Substitutions in an antibody Fv directed at a DUF4286 domain-containing protein

An aspartate carried on a loop marked the binding site on the target, a DUF4286 domain-containing protein from Muribaculaceae. Nearby lay strands bearing aromatic and aliphatic side chains, and a charged stretch of helix.

Target sequence: MLSAAIFNTTFYVERQHADRFLSWLRLTYIPEALASGMITDAMLMRLSEPPDPSAEAYALHLRAENASAANDWINTIGHSLIGLLAEEIGRERLLHFTTPMEQIEI

Starting Fv: VH: QVQLVQSGAEVKKPGASVKVSCKAFGYTFTDFAIHWVRQAPGQGLEWVGWIKPENGGTKYAQKFQGRVTMTRDTSISTAYMELSRLRSDDTAVYYCARTLFRFSFAPLAVWGQGTMVTVSS VL: DIQMTQSPSSVSASVGDRVTIACRASQDVINFLNWYQQRPGKAPQLLIYAASDLDSGVPSRFSGSGSGTDFTLTINSLQPEDFATYYCQQSKSTPSTFGGGTKLEIK

Folding the sequences together gives this model.
């Protein structure tokens, strides 16, 4: 089996804005990522134990066949989309970072 | 403008206690955690702990557990750090700092000017 | 506790130079890595958080990279005001811990 590139973006959002954040993820960010042609699949998870009681934490896995192209999209268009949400809800209410990963066989 | 102003320098003898204050300006005091970080002369930075002003919750580094108490008075937007049973190696500048985000694990964006605490016999 | 190791402990450079400072964590800190600048006699100031995000008002000549355990602060085209001590900090695990610092001196 071929290894696939995975980009895990972890988001921390103030709990009272979590529903708005999830709507934006589902209706804007994920569709734009998939429509880019750089991202083939997405999987969204909520972390069961956030590091701070005031936060909700989510992990979004984006799968890609071309790691370089996907990384470029994430750091340009993806970053801009997240920036627009951050300006809308307040920069202090959203923290995120992306970690490149490689799927390895079991 | 967002600002933290600390109490003045203190000189203490070994065995005494010190209480440093940190008054917040320009933001809603209860919205962000306050961390305390110290720096011994010529040395690096050492994290002491944090307080959440909204509910008074605290977390301390293990080495200070049992000697440090962090409190706040929300009516005057002021955080406090009290360190007891002082010894010479507690000599340091003590900083308060506010988080960048509303989360206690967030980076420290706004720093007070520091309070020098000198412990000498 | 997560130990943070910075290298070099000091560096001598000229205005206009490019400088790179390394920070290594003893355990995976993911992207919970922050960089601070401290000028003599002053409190530290946040430069970079989440390994690579510049704080508001920080000049674009500063950049951060890395994830996991190995991180780098880069200063392109040094300016006179950049001569200071730089600290990395992990904020993933309590106690939060700082690197030993890197003093950047004018040559």
């Amino acid at each position: 089996m071929l290894s696939a590139a995975i980009f895990n973006t972890t988001f921390y959002v103030e709990r009272q804005h979590a529903d708005r954040f999830l709507s934006w993820l589902r209706l804007t960010y994920i569709p734009e990522a998939l429509a880019s042609g750089m991202i083939t699949d997405a999987m969204l998870m909520r972390l069961s134990e956030p590091p701070d009681p005031s936060a909700e934490a989510y992990a979004l896995h984006l799968r890609a066949e071309n790691a370089s192209a996907a990384n470029d999209w994430i750091n340009t268009i993806g970053h801009s989309l997240i920036g627009l949400l951050a300006e809308e809800i307040g920069r202090e209410r959203l923290l995120h970072f992306t970690t490149p990963m490689e799927q390895i066989e079991i | 403008q967002v600002q933290l102003v600390q109490s003045g320098a203190e000189v203490k003898k070994p065995g005494a206690s010190v209480k440093v204050s940190c008054k917040a300006f320009g933001y809603t005091f209860t919205d962000f955690a306050i961390h305390w970080v110290r720096q011994a002369p010529g040395q690096g930075l050492e994290w002491v702990g944090w307080i959440k002003p909204e509910n008074g919750g605290t977390k301390y580094a293990q080495k200070f557990q049992g000697r440090v108490t962090m409190t706040r008075d929300t009516s005057i937007s002021t955080a406090y750090m009290e360190l007891s049973r002082l010894r010479s190696d507690d000599t340091a500048v003590y900083y308060c700092a506010r988080t960048l985000f509303r989360f206690s694990f967030a980076p420290l964006a706004v720093w007070g000017q520091g309070t020098m605490v000198t412990v000498s016999s | 506790d997560i130990q943070m190791t910075q290298s070099p402990s000091s560096v001598s450079a000229s205005v206009g130079d490019r400088v790179t400072i390394a920070c290594r964590a003893s355990q995976d800190v993911i992207n919970f890595l922050n960089w601070y600048q401290q000028r003599p006699g002053k409190a530290p100031q946040l430069l970079i958080y989440a390994a690579s995000d510049l704080d508001s008002g920080v000049p674009s000549r500063f950049s951060g990279s890395g994830s996991g355990t190995d991180f780098t602060l880069t200063i392109n085209s040094l300016q006179p005001e950049d001569f200071a001590t730089y600290y990395c900090q992990q904020s993933k695990s309590t106690p939060s811990t700082f690197g030993g610092g890197t003093k950047l001196e004018i040559k």

All structures and binding outcomes were computed predictions, untested by experiment. Binder residues carry the prefix H: (heavy) or L: (light) and are numbered sequentially along each chain; target residues have no prefix.

In the starting model, CDR-H3 reached from that aspartate, D52, across the strands to E92 in the helix, while the light chain met Y12, L95 and F97. Each step altered the best design so far, termed the parent sequence, and was carried forward only if it improved on it.

1. H:L100P and H:F105N replaced a leucine that grazed E92 and a phenylalanine that lay against Y12, P51 and D52. When they were introduced, predicted binding was greatly weakened. The variant could not be placed reliably. Loss of the ring, distortion of CDR-H3 by proline, or both may have been responsible.

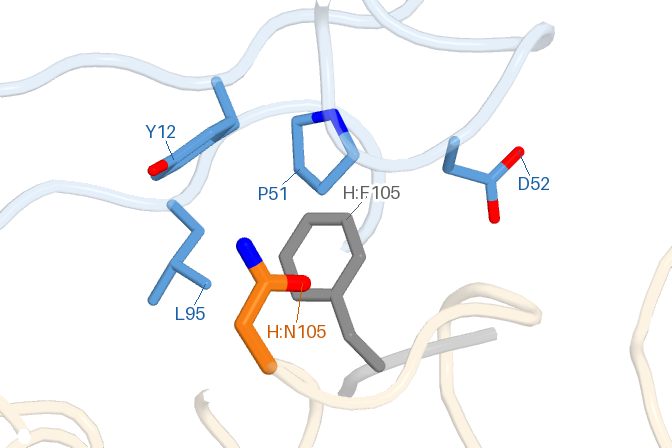
H:F105N laid onto the earlier design's pose, with the old side chain gray, the new one orange, and target Y12, P51, D52 and L95 blue. Here and below, any dashes link polar atoms that lie close in one sampled model; a bond that most other predictions lack is treated as absent in the text.

2. H:S104K replaced a serine that hydrogen-bonded to D52 through both backbone and side chain. The variant's modelled binding was far weaker than that of the parent sequence, and no dependable pose emerged. Although lysine complements an aspartate in charge, it was probably too long for a position suited to a small hydroxyl group.

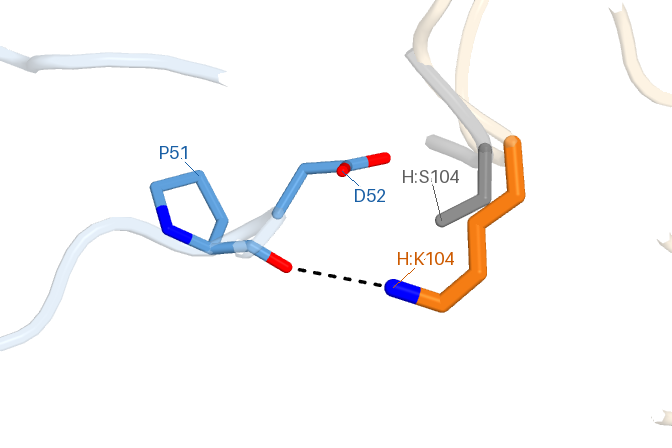
H:S104K with target P51 and D52.

3. H:F101S removed a ring that rested on R91, E92, L94 and L95. Against the parent sequence, the computed outcome was negative for binding. The new contacts were uncertain, but serine presumably could not cover the two leucines as phenylalanine had.

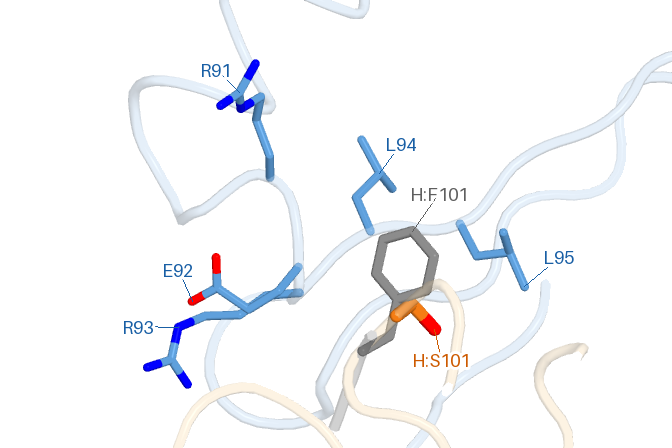
H:F101S with target R91, E92, R93, L94 and L95.

4. H:L100G removed the leucine at the margin of E92, and L:N31K replaced a CDR-L1 asparagine touching F97. In this variant, predicted recognition of the target improved, and both substitutions entered the parent sequence. L:K31 stayed against F97 and added a hydrogen bond to the T98 backbone, while H:G100 still only brushed E92. Elsewhere, L:A50 met F97 and H:F101 left R91. The longer reach of lysine plausibly helped, although its effect was not separated from that of glycine.

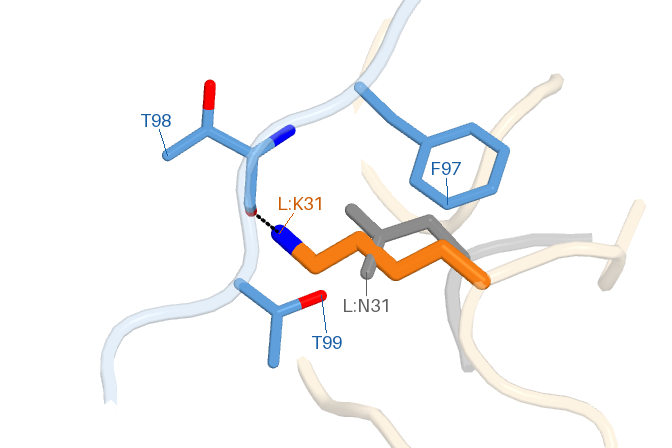
L:N31K with target F97, T98 and T99.

5. H:F32V shortened a CDR-H1 side chain that leaned on E92. The substitution was expected to weaken binding. Valine made no lasting target contact, and both the salt bridge from H:K52 to D52 and the contact of L:I30 with F97 disappeared, though H:R102 settled against E14. Valine was probably too short to reach the helix.

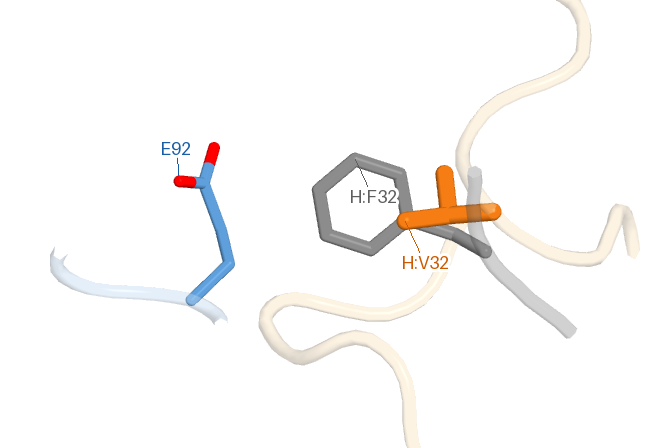
H:F32V with target E92.

6. H:F103K replaced a ring nestled among Y12, V13, E14, A55, R93 and L95, and L:F32W enlarged one that touched Y12 and F97. With both made, the Fv was predicted to bind far worse. No trustworthy complex was obtained. A charge in a substantially nonpolar pocket was a likely cause, but crowding by tryptophan could not be excluded.

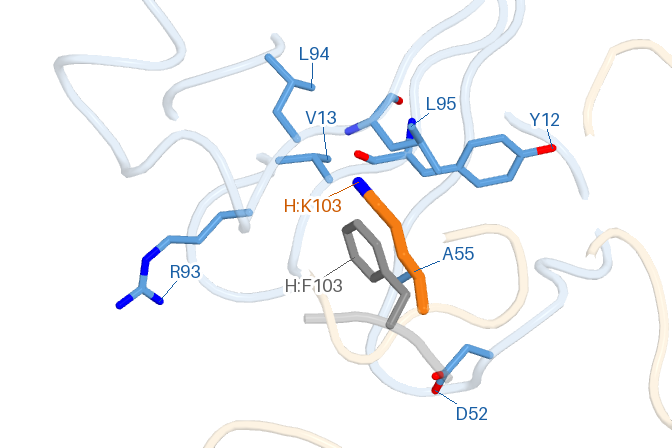
H:F103K laid onto the earlier design's pose, with target Y12, V13, D52, A55, R93, L94 and L95.

7. H:A33Y enlarged a CDR-H1 residue that had no persistent contact with the target. When it was introduced, modelled binding improved, and it joined the parent sequence. The tyrosine hydrogen-bonded to D52, while H:K52 lost its salt bridge to the same residue. The ring apparently carried a hydroxyl far enough to give the aspartate a favorable alternative partner.

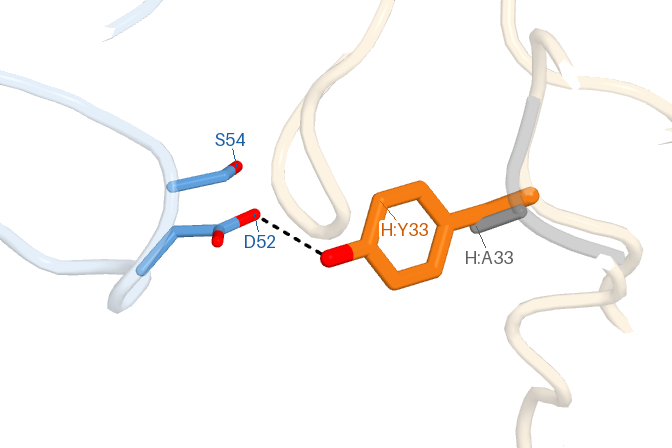
H:A33Y with target D52 and S54.

8. H:F103V trimmed the ring seated among Y12, V13, E14, A55, R93 and L95, and L:F32A removed the one adjoining Y12 and F97. This variant's predicted binding was much weaker than that of the parent sequence. H:V103 touched only D52, and L:A32 only F97. Both had withdrawn from Y12, which suggested that the smaller side chains left the strands poorly covered.

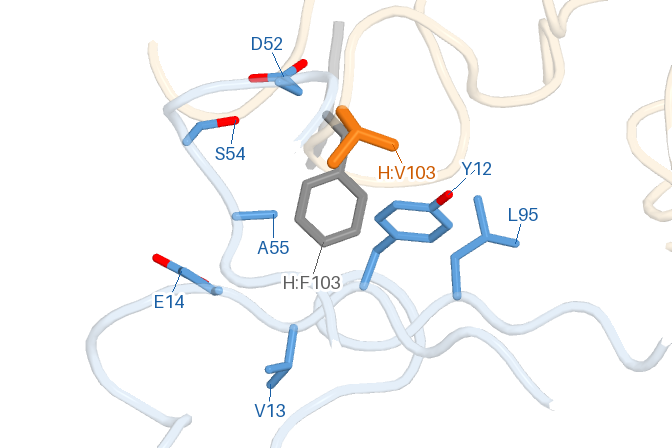
H:F103V with target Y12, V13, E14, D52, S54, A55 and L95.

9. H:S104I replaced the serine bonded to D52, and L:D55A changed a CDR-L2 residue without a stable target contact. The computed comparison with the parent sequence was unfavorable for binding. Isoleucine lay against D52 and kept the backbone hydrogen bond, but not the side-chain one. L:A55 remained out of contact, and L:A50 parted from F97. The missing hydroxyl was the simplest explanation, although the light-chain substitution may have contributed.

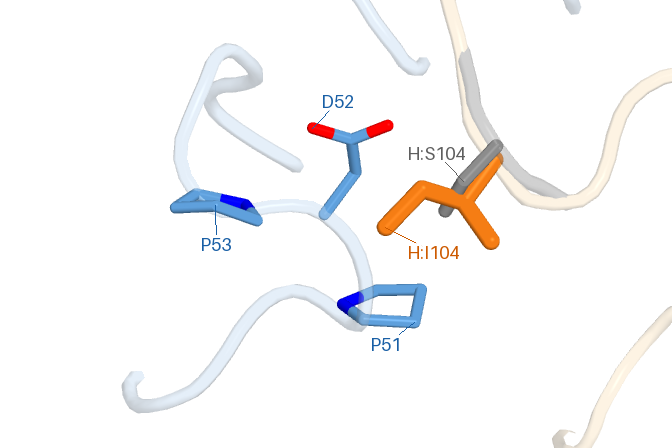
H:S104I with target P51, D52 and P53.

10. H:R102K replaced an arginine that formed salt bridges with E14 and E92, bonded to the E92 backbone and lay against the like-charged R93. L:K31E reversed the charge beside F97 and T98. Predicted recognition was poorer than in the parent sequence. H:K102 kept the E14 bridge and the backbone bond but lost the E92 bridge. L:E31 still touched F97 but no longer bonded to T98, probably because glutamate lacks a side-chain donor. Either change could have accounted for the decline.

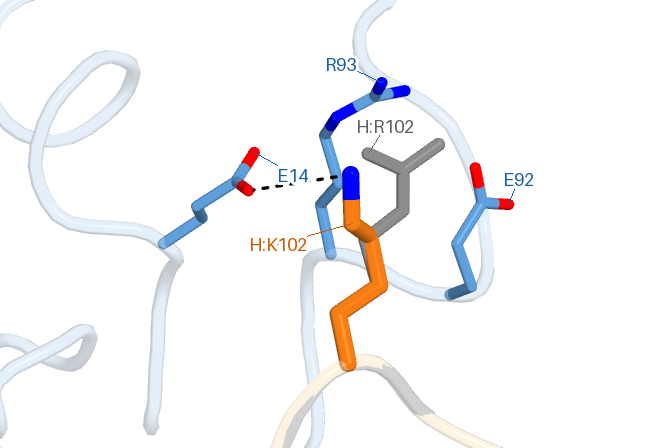
H:R102K with target E14, E92 and R93.

11. H:F32R put a positive charge in place of the ring adjoining E92. It was expected to weaken binding. The arginine touched E92 without forming a salt bridge, and H:R102 lost its own bridge to E92 while moving against E14. Taken with the valine variant, this suggested that an aromatic ring suited the position better than a small or charged side chain.

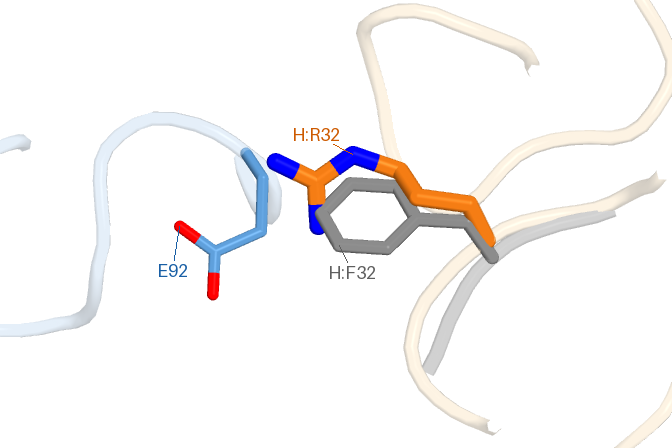
H:F32R with target E92.

12. H:F101N replaced the ring covering E92, L94 and L95, and L:F32Y added a hydroxyl to the ring beside Y12 and F97. With these made, the Fv was predicted to bind much worse, and its placement was unresolved. As with serine, a small polar residue at H:101 probably left the leucines exposed, though the tyrosine's share was unknown.

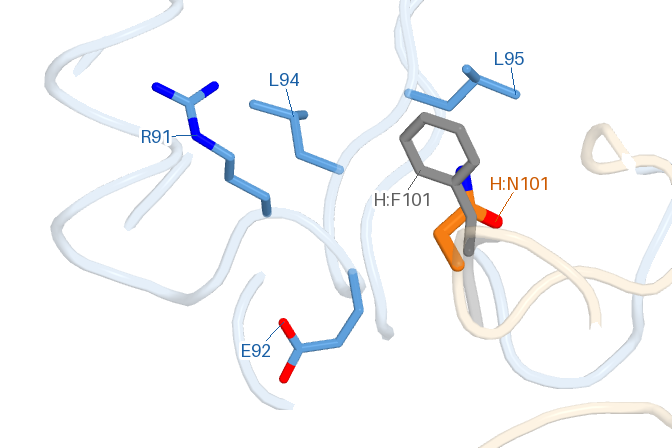
H:F101N with target R91, E92, L94 and L95.

13. H:F105K replaced a ring in contact with Y12, P51, D52 and L95, and L:F32Y again altered the neighbor of Y12 and F97. When the pair was introduced, computed binding fell steeply. No reliable arrangement was found. Lysine, like asparagine earlier, may have matched this largely nonpolar patch poorly, but neither was examined alone.

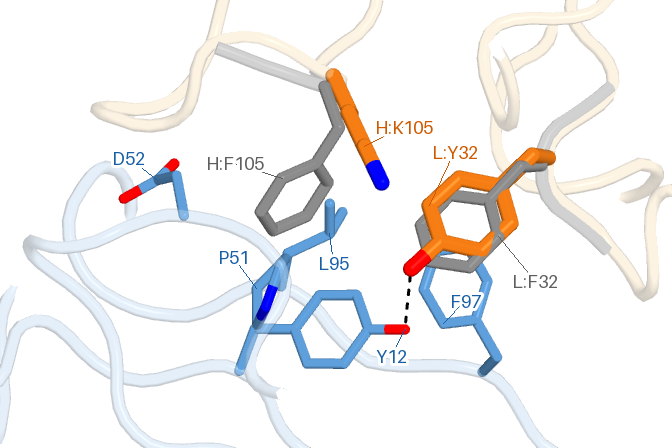
L:F32Y and H:F105K with target Y12, P51, D52, L95 and F97.

14. H:R102H removed the arginine bridging E14 and E92, and H:F103R replaced the ring lodged among Y12, V13, E14, A55, R93 and L95. The variant's modelled binding was far below that of the parent sequence, and its contacts could not be assigned with confidence. A positive charge at H:103, near nonpolar residues and R93, was again a plausible cause, although histidine may have added to the loss.

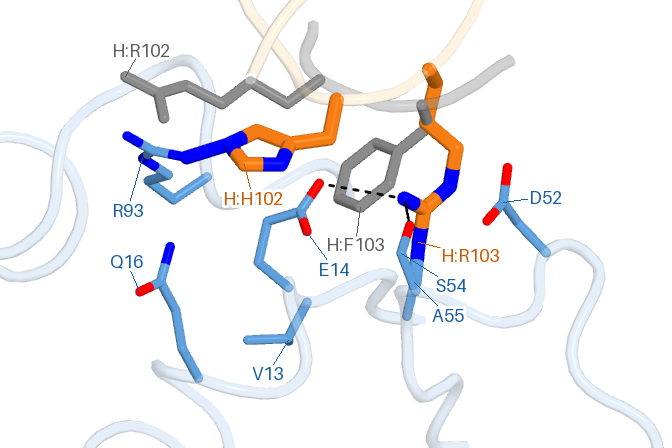
H:F103R and H:R102H with target V13, E14, Q16, D52, S54, A55 and R93.

15. H:R102Y replaced the same arginine, paired with E14 and E92 beside R93, and L:F32L exchanged the ring touching Y12 and F97 for leucine. The computed outcome was positive for binding, and both substitutions were kept. H:Y102 lay along E14, E92 and R93, retained the backbone bond with E92 and gained a backbone hydrogen bond to S54. L:L32 preserved the contacts of the ring it replaced. Close packing and relief of repulsion from R93 may have outweighed the lost salt bridges, but the two substitutions were not assessed separately.

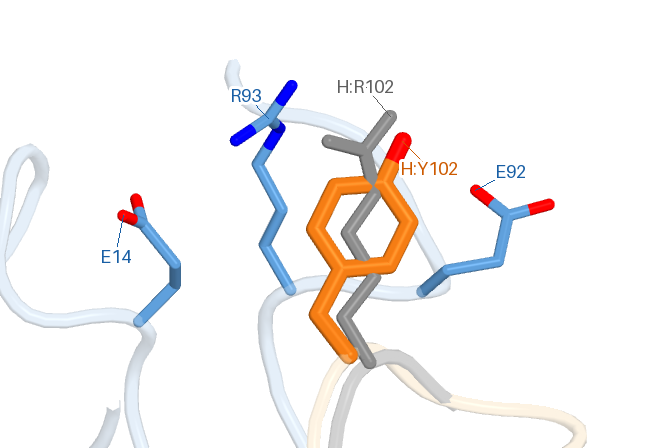
H:R102Y with target E14, E92 and R93.

The best design was that of step 15, which carried H:A33Y, H:L100G, H:R102Y, L:N31K and L:F32L. It was predicted to bind far better than the starting Fv, and its interface was modelled with confidence.

Final Fv: VH: QVQLVQSGAEVKKPGASVKVSCKAFGYTFTDFYIHWVRQAPGQGLEWVGWIKPENGGTKYAQKFQGRVTMTRDTSISTAYMELSRLRSDDTAVYYCARTGFYFSFAPLAVWGQGTMVTVSS VL: DIQMTQSPSSVSASVGDRVTIACRASQDVIKLLNWYQQRPGKAPQLLIYAASDLDSGVPSRFSGSGSGTDFTLTINSLQPEDFATYYCQQSKSTPSTFGGGTKLEIK

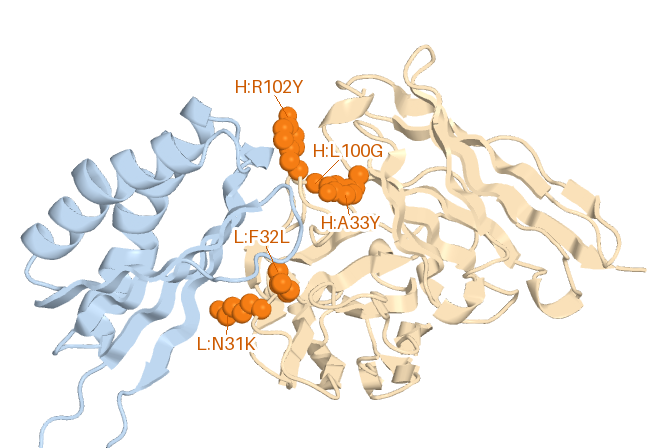
The whole final complex, with the target pale blue, the binder pale orange and side chains that differ from the start as orange spheres.

Overall, the predictions favored an aromatic CDR-H3, with phenylalanines at H:101, H:103 and H:105 covering the surface around Y12 and L95, and tyrosine at H:102 among the mixed charges of E14, E92 and R93. Near D52 they favored hydroxyl groups, namely serine at H:104 and tyrosine at H:33, although the latter's hydrogen bond was not among the final contacts. At the edges they favored phenylalanine at H:32 against E92, lysine at L:31 reaching the T98 backbone, and leucine or phenylalanine at L:32 against Y12 and F97. Glycine sufficed at H:100.

The predictions disfavored small, polar or charged replacements for the heavy-chain phenylalanines, bulk at H:104 and an acid at L:31, though several of these preferences rested on paired substitutions. A nearby target acid was not sufficient reason to add a positive charge, since both H:S104K and H:F32R lowered predicted binding.